An aspartate on a helix, with an isoleucine beside it, marked the modelled binding site on this dynein light chain from Stentor coeruleus. The binder was a nanobody, and numbering runs sequentially along each chain, not by an antibody scheme. All structures and effects on binding described here came from computation, and none was measured.

Target: MQSLEKTKEELKDILDSLVGRMTNSRQQWTEDEISQLSVEVPQKVVEELYSSNKNFKFCAVCTITKKTQSSLHINSACMWNAERDGFISTQAENALFFCIVNVFAVGI

Starting nanobody: EVQLVESGGGVVQPGGSLRLSCVASRITVKDNWMAWYRQTPGNQRDWLATILLSGFPLYADSVKGRFTVSRDNAKNTVYLQMNSLRPEDTALYYCRDENNNYWGQGTLVTVSS

The predicted pose of the binder on its target:
């Protein structure tokens, strides 16, 4: 049985690669394309994570924010089994915006 | 200096198959996100597939089920097996190290009768 930490490393590898590529898939972005990205990213994320590991239910939240001088605080709390459940996240960016994806993996 | 050298391109009939190779030097394919892209004239390069550090593959929807990315760590080589080829697959195919942003020179694939 592979450790949760090793499993999280493998899931993180998928998450980082996928979100990074999707966030940089265009050189120019309209507001409609940014909005569509916010829908497509979490859908594709949970699809690929589940394809790699059938032992979890996945929930993904995608936050896209334009680069400004304002701060952004995103926090979560989970009451779960820390030995079977875990959290991974990634932050990608391009010239226009940040794309932050938070993933909750709940062991089946 | 880092080099990525693609090979295996050629002319094939629709429905045919080709296997592309990308031999890397001065980087280790096992330690990097190694990817395949293609480009038609007048268009930007389109992502096709990436093989991750664990060996897990990611695919663009347009090629999923027809293309398979793989690697041979002993030969420091990445492969793209292309099956059920279509005329729209005609393009210049590139290997890329996505972590360090190195590109190969490309290998041409032409699918025509």

At the start, the nanobody's Trp33 in CDR1 and the backbone of Leu53 in CDR2 hydrogen-bonded to target Asp13. Also in CDR2, Leu52 and Phe56 rested against target Ile14, and Leu58 against target Glu48. Framework Asp61 and Lys64 formed salt bridges with the target's Lys44 and Glu48, while Glu98 in CDR3 paired with its Arg21. Each trial mutated the template, the best nanobody up to that point, and was compared with it.

The first trial, asparagine in place of Ser54 and lysine in place of Leu58, ranked far worse. Ser54 had only grazed target Glu10 and Asp13, while Leu58 lay against target Glu48. Lysine might have paired with that acid, but the variant could not be placed reliably, leaving no contacts to explain the result.

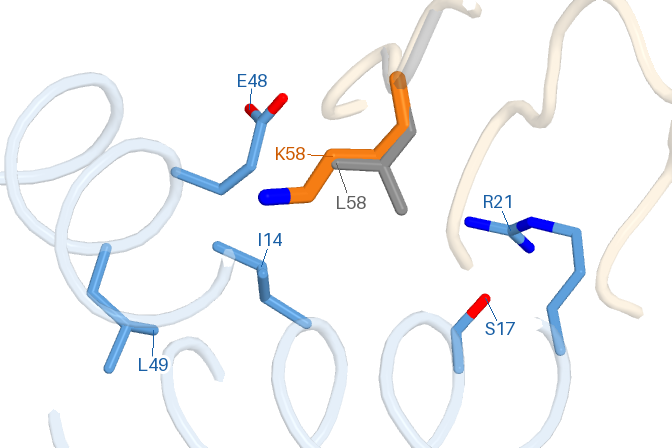
Lysine in place of Leu58, overlaid on the template's pose near target Arg21 and Glu48, with the old side chain gray, the new one orange and target residues blue. Throughout, dashed lines are the polar contacts of just the one model drawn; some don't hold up in repeat predictions, and the text doesn't count them.

With arginine in place of both Thr50 and Phe56, and phenylalanine in place of Leu52, the nanobody was predicted to bind far worse. No dependable pose emerged. These CDR2 mutations added bulk and charge around target Ile14 and Arg21, so crowding or repulsion may have contributed.

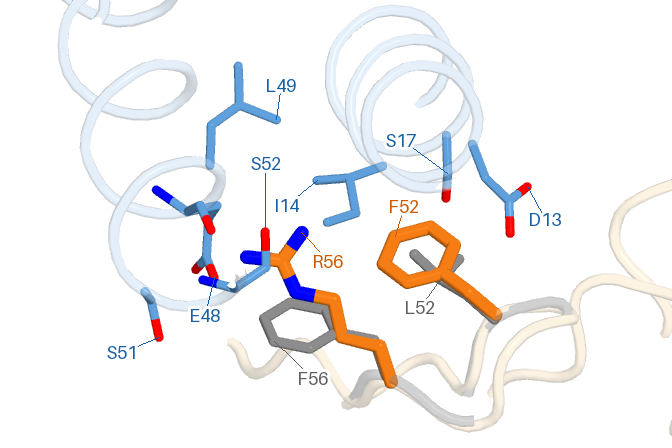
Arg56 and Phe52 overlaid on the template's pose, near target Asp13, Ile14 and Ser52.

Threonine in place of Phe56 and tyrosine in place of Leu58 made the modelled interface deteriorate sharply. The pair removed the ring covering target Ile14, Ser51 and Ser52 and introduced one beside target Glu48. With the binding position uncertain, neither mutation could be singled out.

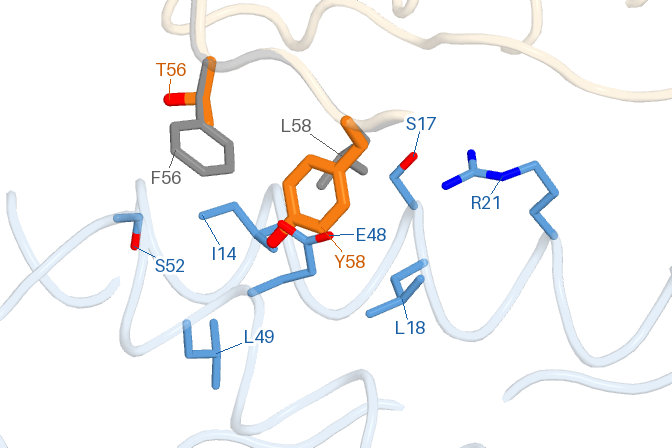
Tyr58 and Thr56 overlaid on the template's pose, near target Ile14, Arg21 and Glu48.

Asparagine in place of Leu52, lysine in place of Leu53 and tryptophan in place of Phe56 ranked worse. The nanobody shifted: Asn52 hydrogen-bonded to target Glu47, Trp56 brushed the same residue, and Lys53 found no lasting partner. These positions gave up their hold on target Asp13 and Ile14, and both framework salt bridges broke, which one new hydrogen bond apparently could not offset.

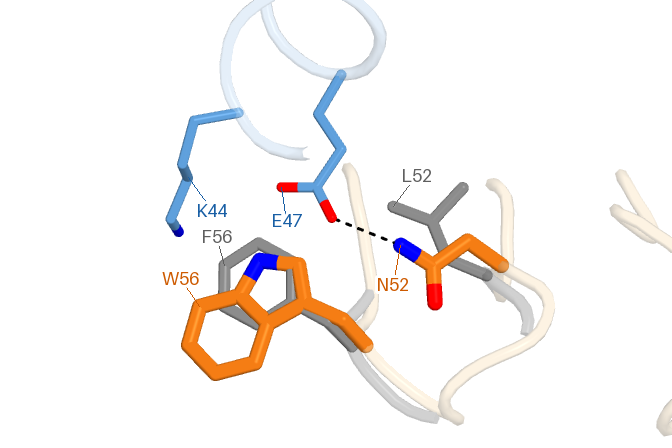
Trp56 and Asn52 near target Lys44 and Glu47, with the template laid onto the variant's pose.

A variant with glycine in place of Leu52 and serine in place of Leu53 was predicted to bind far worse, and had no trustworthy pose. Both leucines had leaned on target Asp13, and Leu52 on Ile14 too. Stripping them back plausibly removed nonpolar cover and loosened the loop.

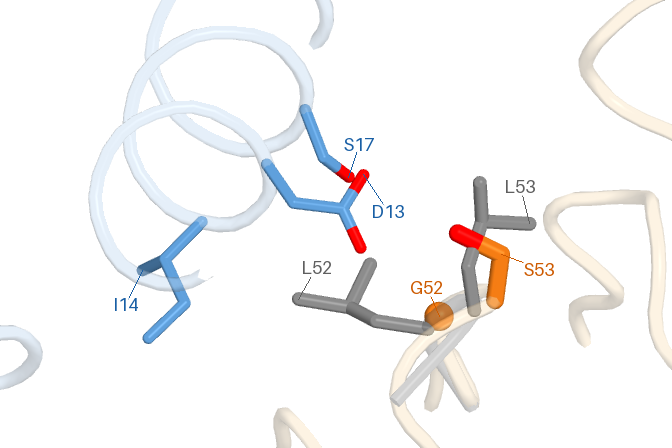
Gly52 and Ser53 overlaid on the template's pose, near target Asp13, Ile14 and Ser17.

The modelled interface deteriorated greatly with phenylalanine in place of both Trp33 and Leu58, and leucine in place of Phe56. Phenylalanine lacks the ring NH that tryptophan could offer target Asp13. That was one possible cost, though no reliable complex was available to show it.

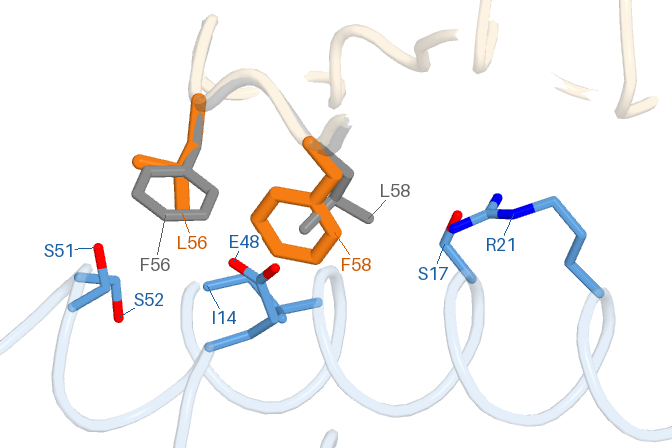
Leu56 and Phe58 overlaid on the template's pose, near target Ile14, Glu48 and Ser52.

Serine in place of Trp33, arginine in place of Leu52 and tyrosine in place of Glu98 ranked far worse. The pose was unresolved, but all three original residues had held the same target helix: Trp33 at Asp13, Asp16 and Ser17, Leu52 at Asp13 and Ile14, and Glu98 through its charge at Arg21.

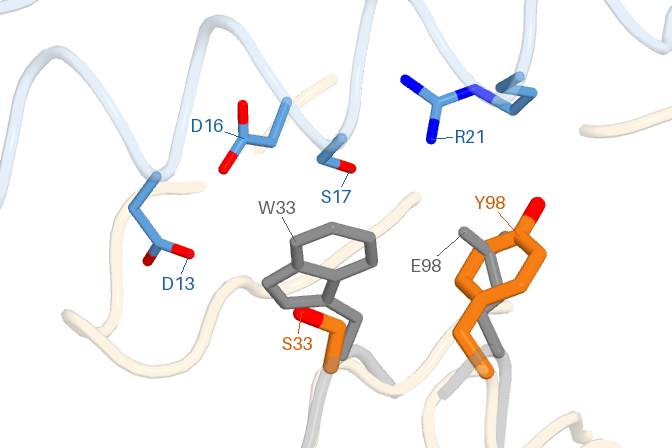
Tyr98 and Ser33 overlaid on the template's pose, near target Asp13, Asp16 and Arg21.

Arginine in place of Phe56, with aspartate in place of both Glu98 and Asn99 in CDR3, was predicted to bind far worse. Asn99 had made no regular contact, whereas the other mutations put a charge by target Ile14 and shortened the acid facing target Arg21. The model settled on no convincing arrangement, so the cause remained open.

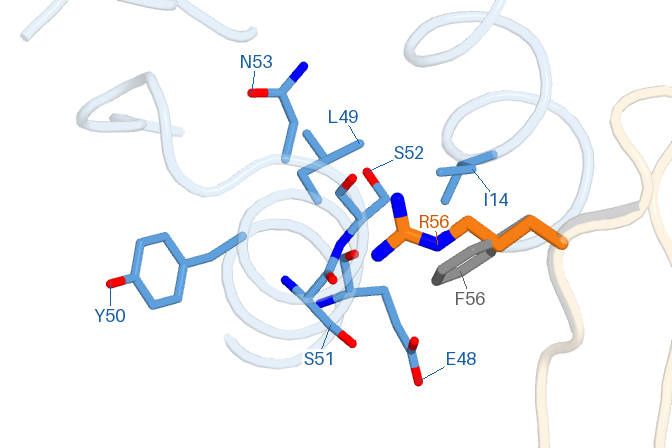
Arg56 overlaid on the template's pose, near target Ile14, Glu48 and Ser52.

Leucine in place of Phe56 and aspartate in place of Glu98 ranked worse. Leu56 still met target Ile14 but no longer reached Ser51 or Ser52, and the nanobody's Leu58 lost its contact with target Glu48. Asp98, one carbon shorter than glutamate, hardly reached target Arg21, and the salt bridge disappeared. Both conservative mutations seemed to sacrifice reach.

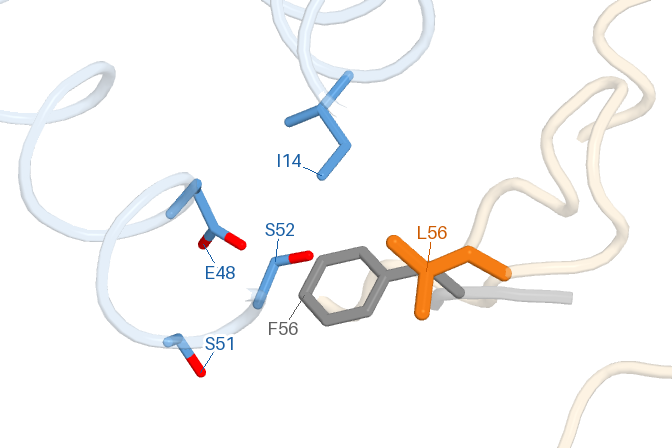
Leucine in place of Phe56, with target Ile14, Glu48, Ser51 and Ser52.

Histidine in place of Ser54 and glycine in place of Phe56 improved the modelled interface, and this variant became the template. Where serine had scarcely made contact, His54 lay against target Glu9, Glu10 and Asp13. Its backbone and that of the nanobody's Gly55 hydrogen-bonded to Asp13. Gly56 only skimmed target Ile14, and Leu53 stopped packing against Asp13. The closer fit to the acidic helix probably outweighed those losses, although neither mutation was tested alone.

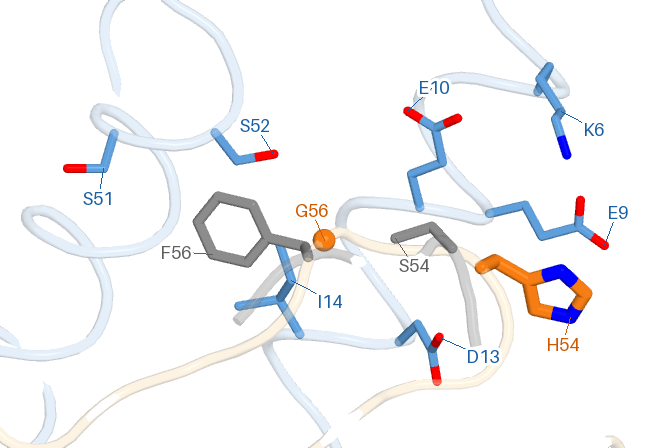
His54 and Gly56 in place of serine and phenylalanine, with target Glu9, Glu10, Asp13 and Ile14.

Valine in place of Leu52, isoleucine in place of Leu53 and histidine in place of Gly56 were together predicted to bind better, and all were carried forward. His56 rested on target Ile14 and Ser52 and hydrogen-bonded to Glu48, its polar ring suiting a patch of mixed character. Val52 touched target Asp13 but not Ile14, and Ile53 kept the backbone bond to Asp13. His54 gained another hydrogen bond to Asp13 while leaving target Glu9, and Gly55 lost its backbone bond.

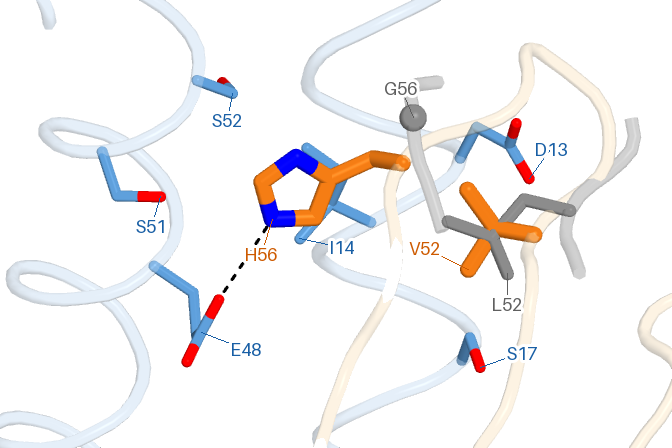
Val52 and His56 in place of leucine and glycine, with target Asp13, Ile14, Glu48 and Ser52.

Leucine in place of Val52 and arginine in place of His56 ranked far worse. The nanobody adopted another pose, with both new residues against target Glu47. Arg56 formed a salt bridge there but also approached the like charge of target Lys44. Leucine had been accommodated in earlier templates, which made arginine the likelier cause without proving it.

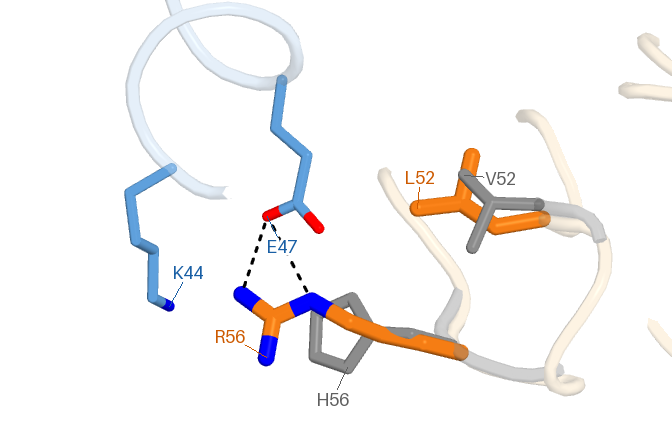
Arg56 and Leu52 near target Lys44 and Glu47, with the template laid onto the variant's pose.

The modelled interface deteriorated severely with aspartate in place of Val52, leucine in place of Ile53 and phenylalanine in place of Leu58. No credible pose was found. Since Val52 had sat against target Asp13, repulsion between two acids was a reasonable suspicion, as was the ring's bulk beside target Glu48.

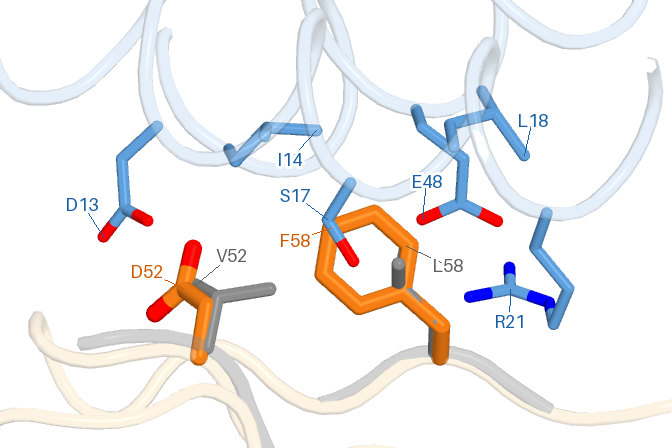
Phe58 and Asp52 overlaid on the template's pose, near target Asp13, Ile14 and Glu48.

Isoleucine in place of both Pro57 and Leu58 ranked better and gave a new template. As before, position 57 just brushed target Glu48 and position 58 lay against it. Elsewhere, Val52 gained contact with target Ile14, while Lys64 lost its salt bridge to Glu48. CDR2 may have settled more snugly, but the contacts explained the gain only weakly.

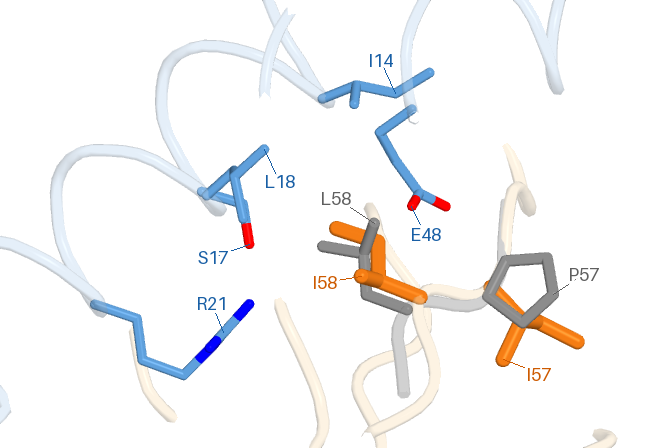
Ile57 and Ile58 in place of proline and leucine, with target Ile14, Arg21 and Glu48.

With leucine in place of Thr50, tyrosine in place of Val52 and valine in place of Ile53, the nanobody was predicted to bind far worse. Its placement was unreliable. Tyrosine may have been too large for valine's space against target Asp13 and Ile14, though Thr50, at the edge of target Ser17 and Arg21, was also enlarged.

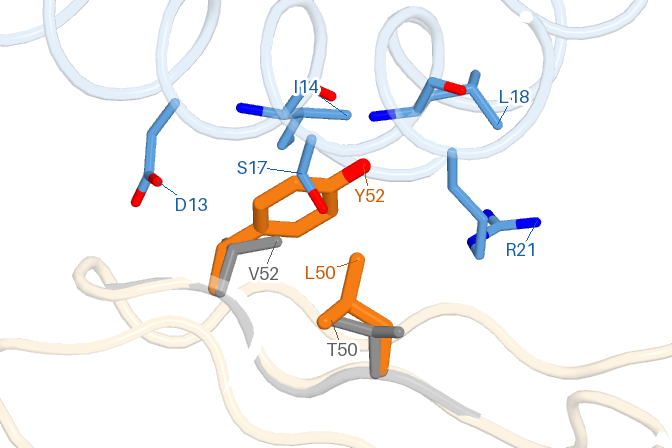
Tyr52 and Leu50 overlaid on the template's pose, near target Asp13, Ile14 and Ser17.

Histidine in place of both Trp33 and Val52 ranked far worse, with no well-defined pose. The mutations shrank the ring spanning target Asp13, Asp16 and Ser17 and put a polar ring against target Ile14. Either could have spoiled the fit.

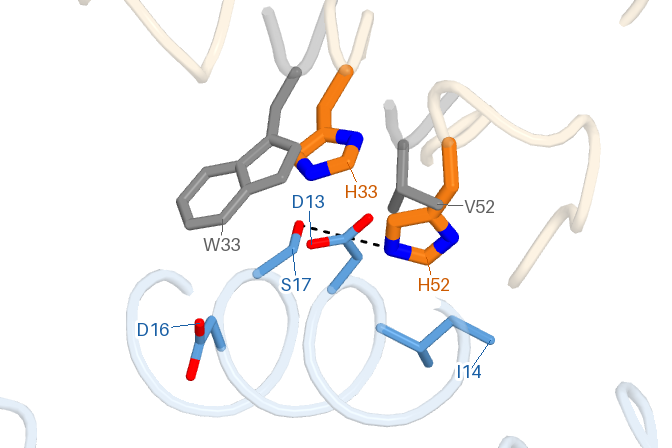
His33 and His52 in place of tryptophan and valine, with target Asp13, Ile14, Asp16 and Ser17.

Tyrosine in place of Trp33 and leucine in place of His54 caused a large deterioration in the modelled interface and left the pose in doubt. His54 had hydrogen-bonded to target Asp13 and the backbone of Glu10. Leucine's side chain cannot make such bonds, and tyrosine holds its donor in a different position from tryptophan's.

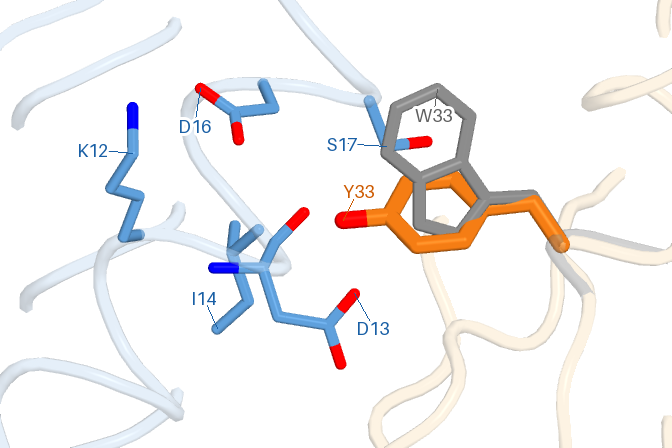
Tyr33 overlaid on the template's pose, near target Asp13, Asp16 and Ser17.

Arginine in place of Trp33 and aspartate in place of Ile57 were predicted to bind far worse. Arg33 formed a salt bridge with target Asp16 and touched Ser17, but lacked tryptophan's bond to Asp13, while Asp57 made no stable contact. His54, Ile58 and Glu98 picked up contacts with target Glu9, Ile14 and Ser17, respectively. However, Val52 and His56 both left Ile14, and His56 lost its bond to target Glu48, losses that apparently mattered more.

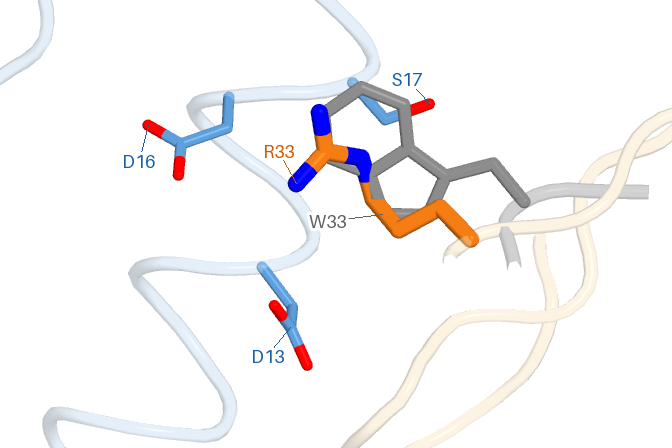
Arginine in place of Trp33, with target Asp13, Asp16 and Ser17.

The best design overall came from the fourteenth trial and carried Val52, Ile53, His54, His56, Ile57 and Ile58, all in CDR2. It ranked far better than the start, and its interface was predicted with confidence.

Final nanobody: EVQLVESGGGVVQPGGSLRLSCVASRITVKDNWMAWYRQTPGNQRDWLATIVIHGHIIYADSVKGRFTVSRDNAKNTVYLQMNSLRPEDTALYYCRDENNNYWGQGTLVTVSS

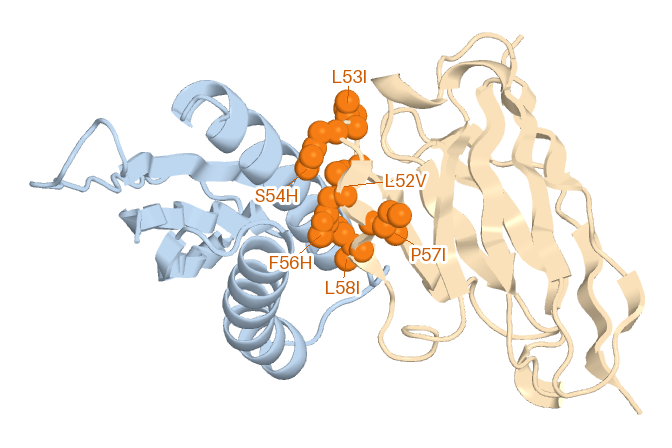
The final complex, with the target pale blue, the nanobody pale orange and side chains that differ from the start as orange spheres.

The predictions favored a binder that surrounded target Asp13 with hydrogen bonds, supplied by Trp33, His54 and the backbone at positions 53 and 54. Beside these, they favored compact aliphatic side chains at binder positions 52, 53 and 58, with Val52 against target Ile14 and Ile58 against Glu48. A polar ring, His56, linked those two target residues. Framework Trp47 against target Arg21 and Asp61 paired with target Lys44 persisted, whereas Lys64's salt bridge proved dispensable.

Every variant that replaced Trp33, put a ring, a charge or glycine at binder position 52, arginine at 56, or a ring or lysine at 58 ranked far worse. Those mutations always came with others, so they are cautions and not isolated effects. Overall, the predictions favored close packing and neutral hydrogen-bond donors around target Asp13 and Ile14 over new salt bridges gained at their expense.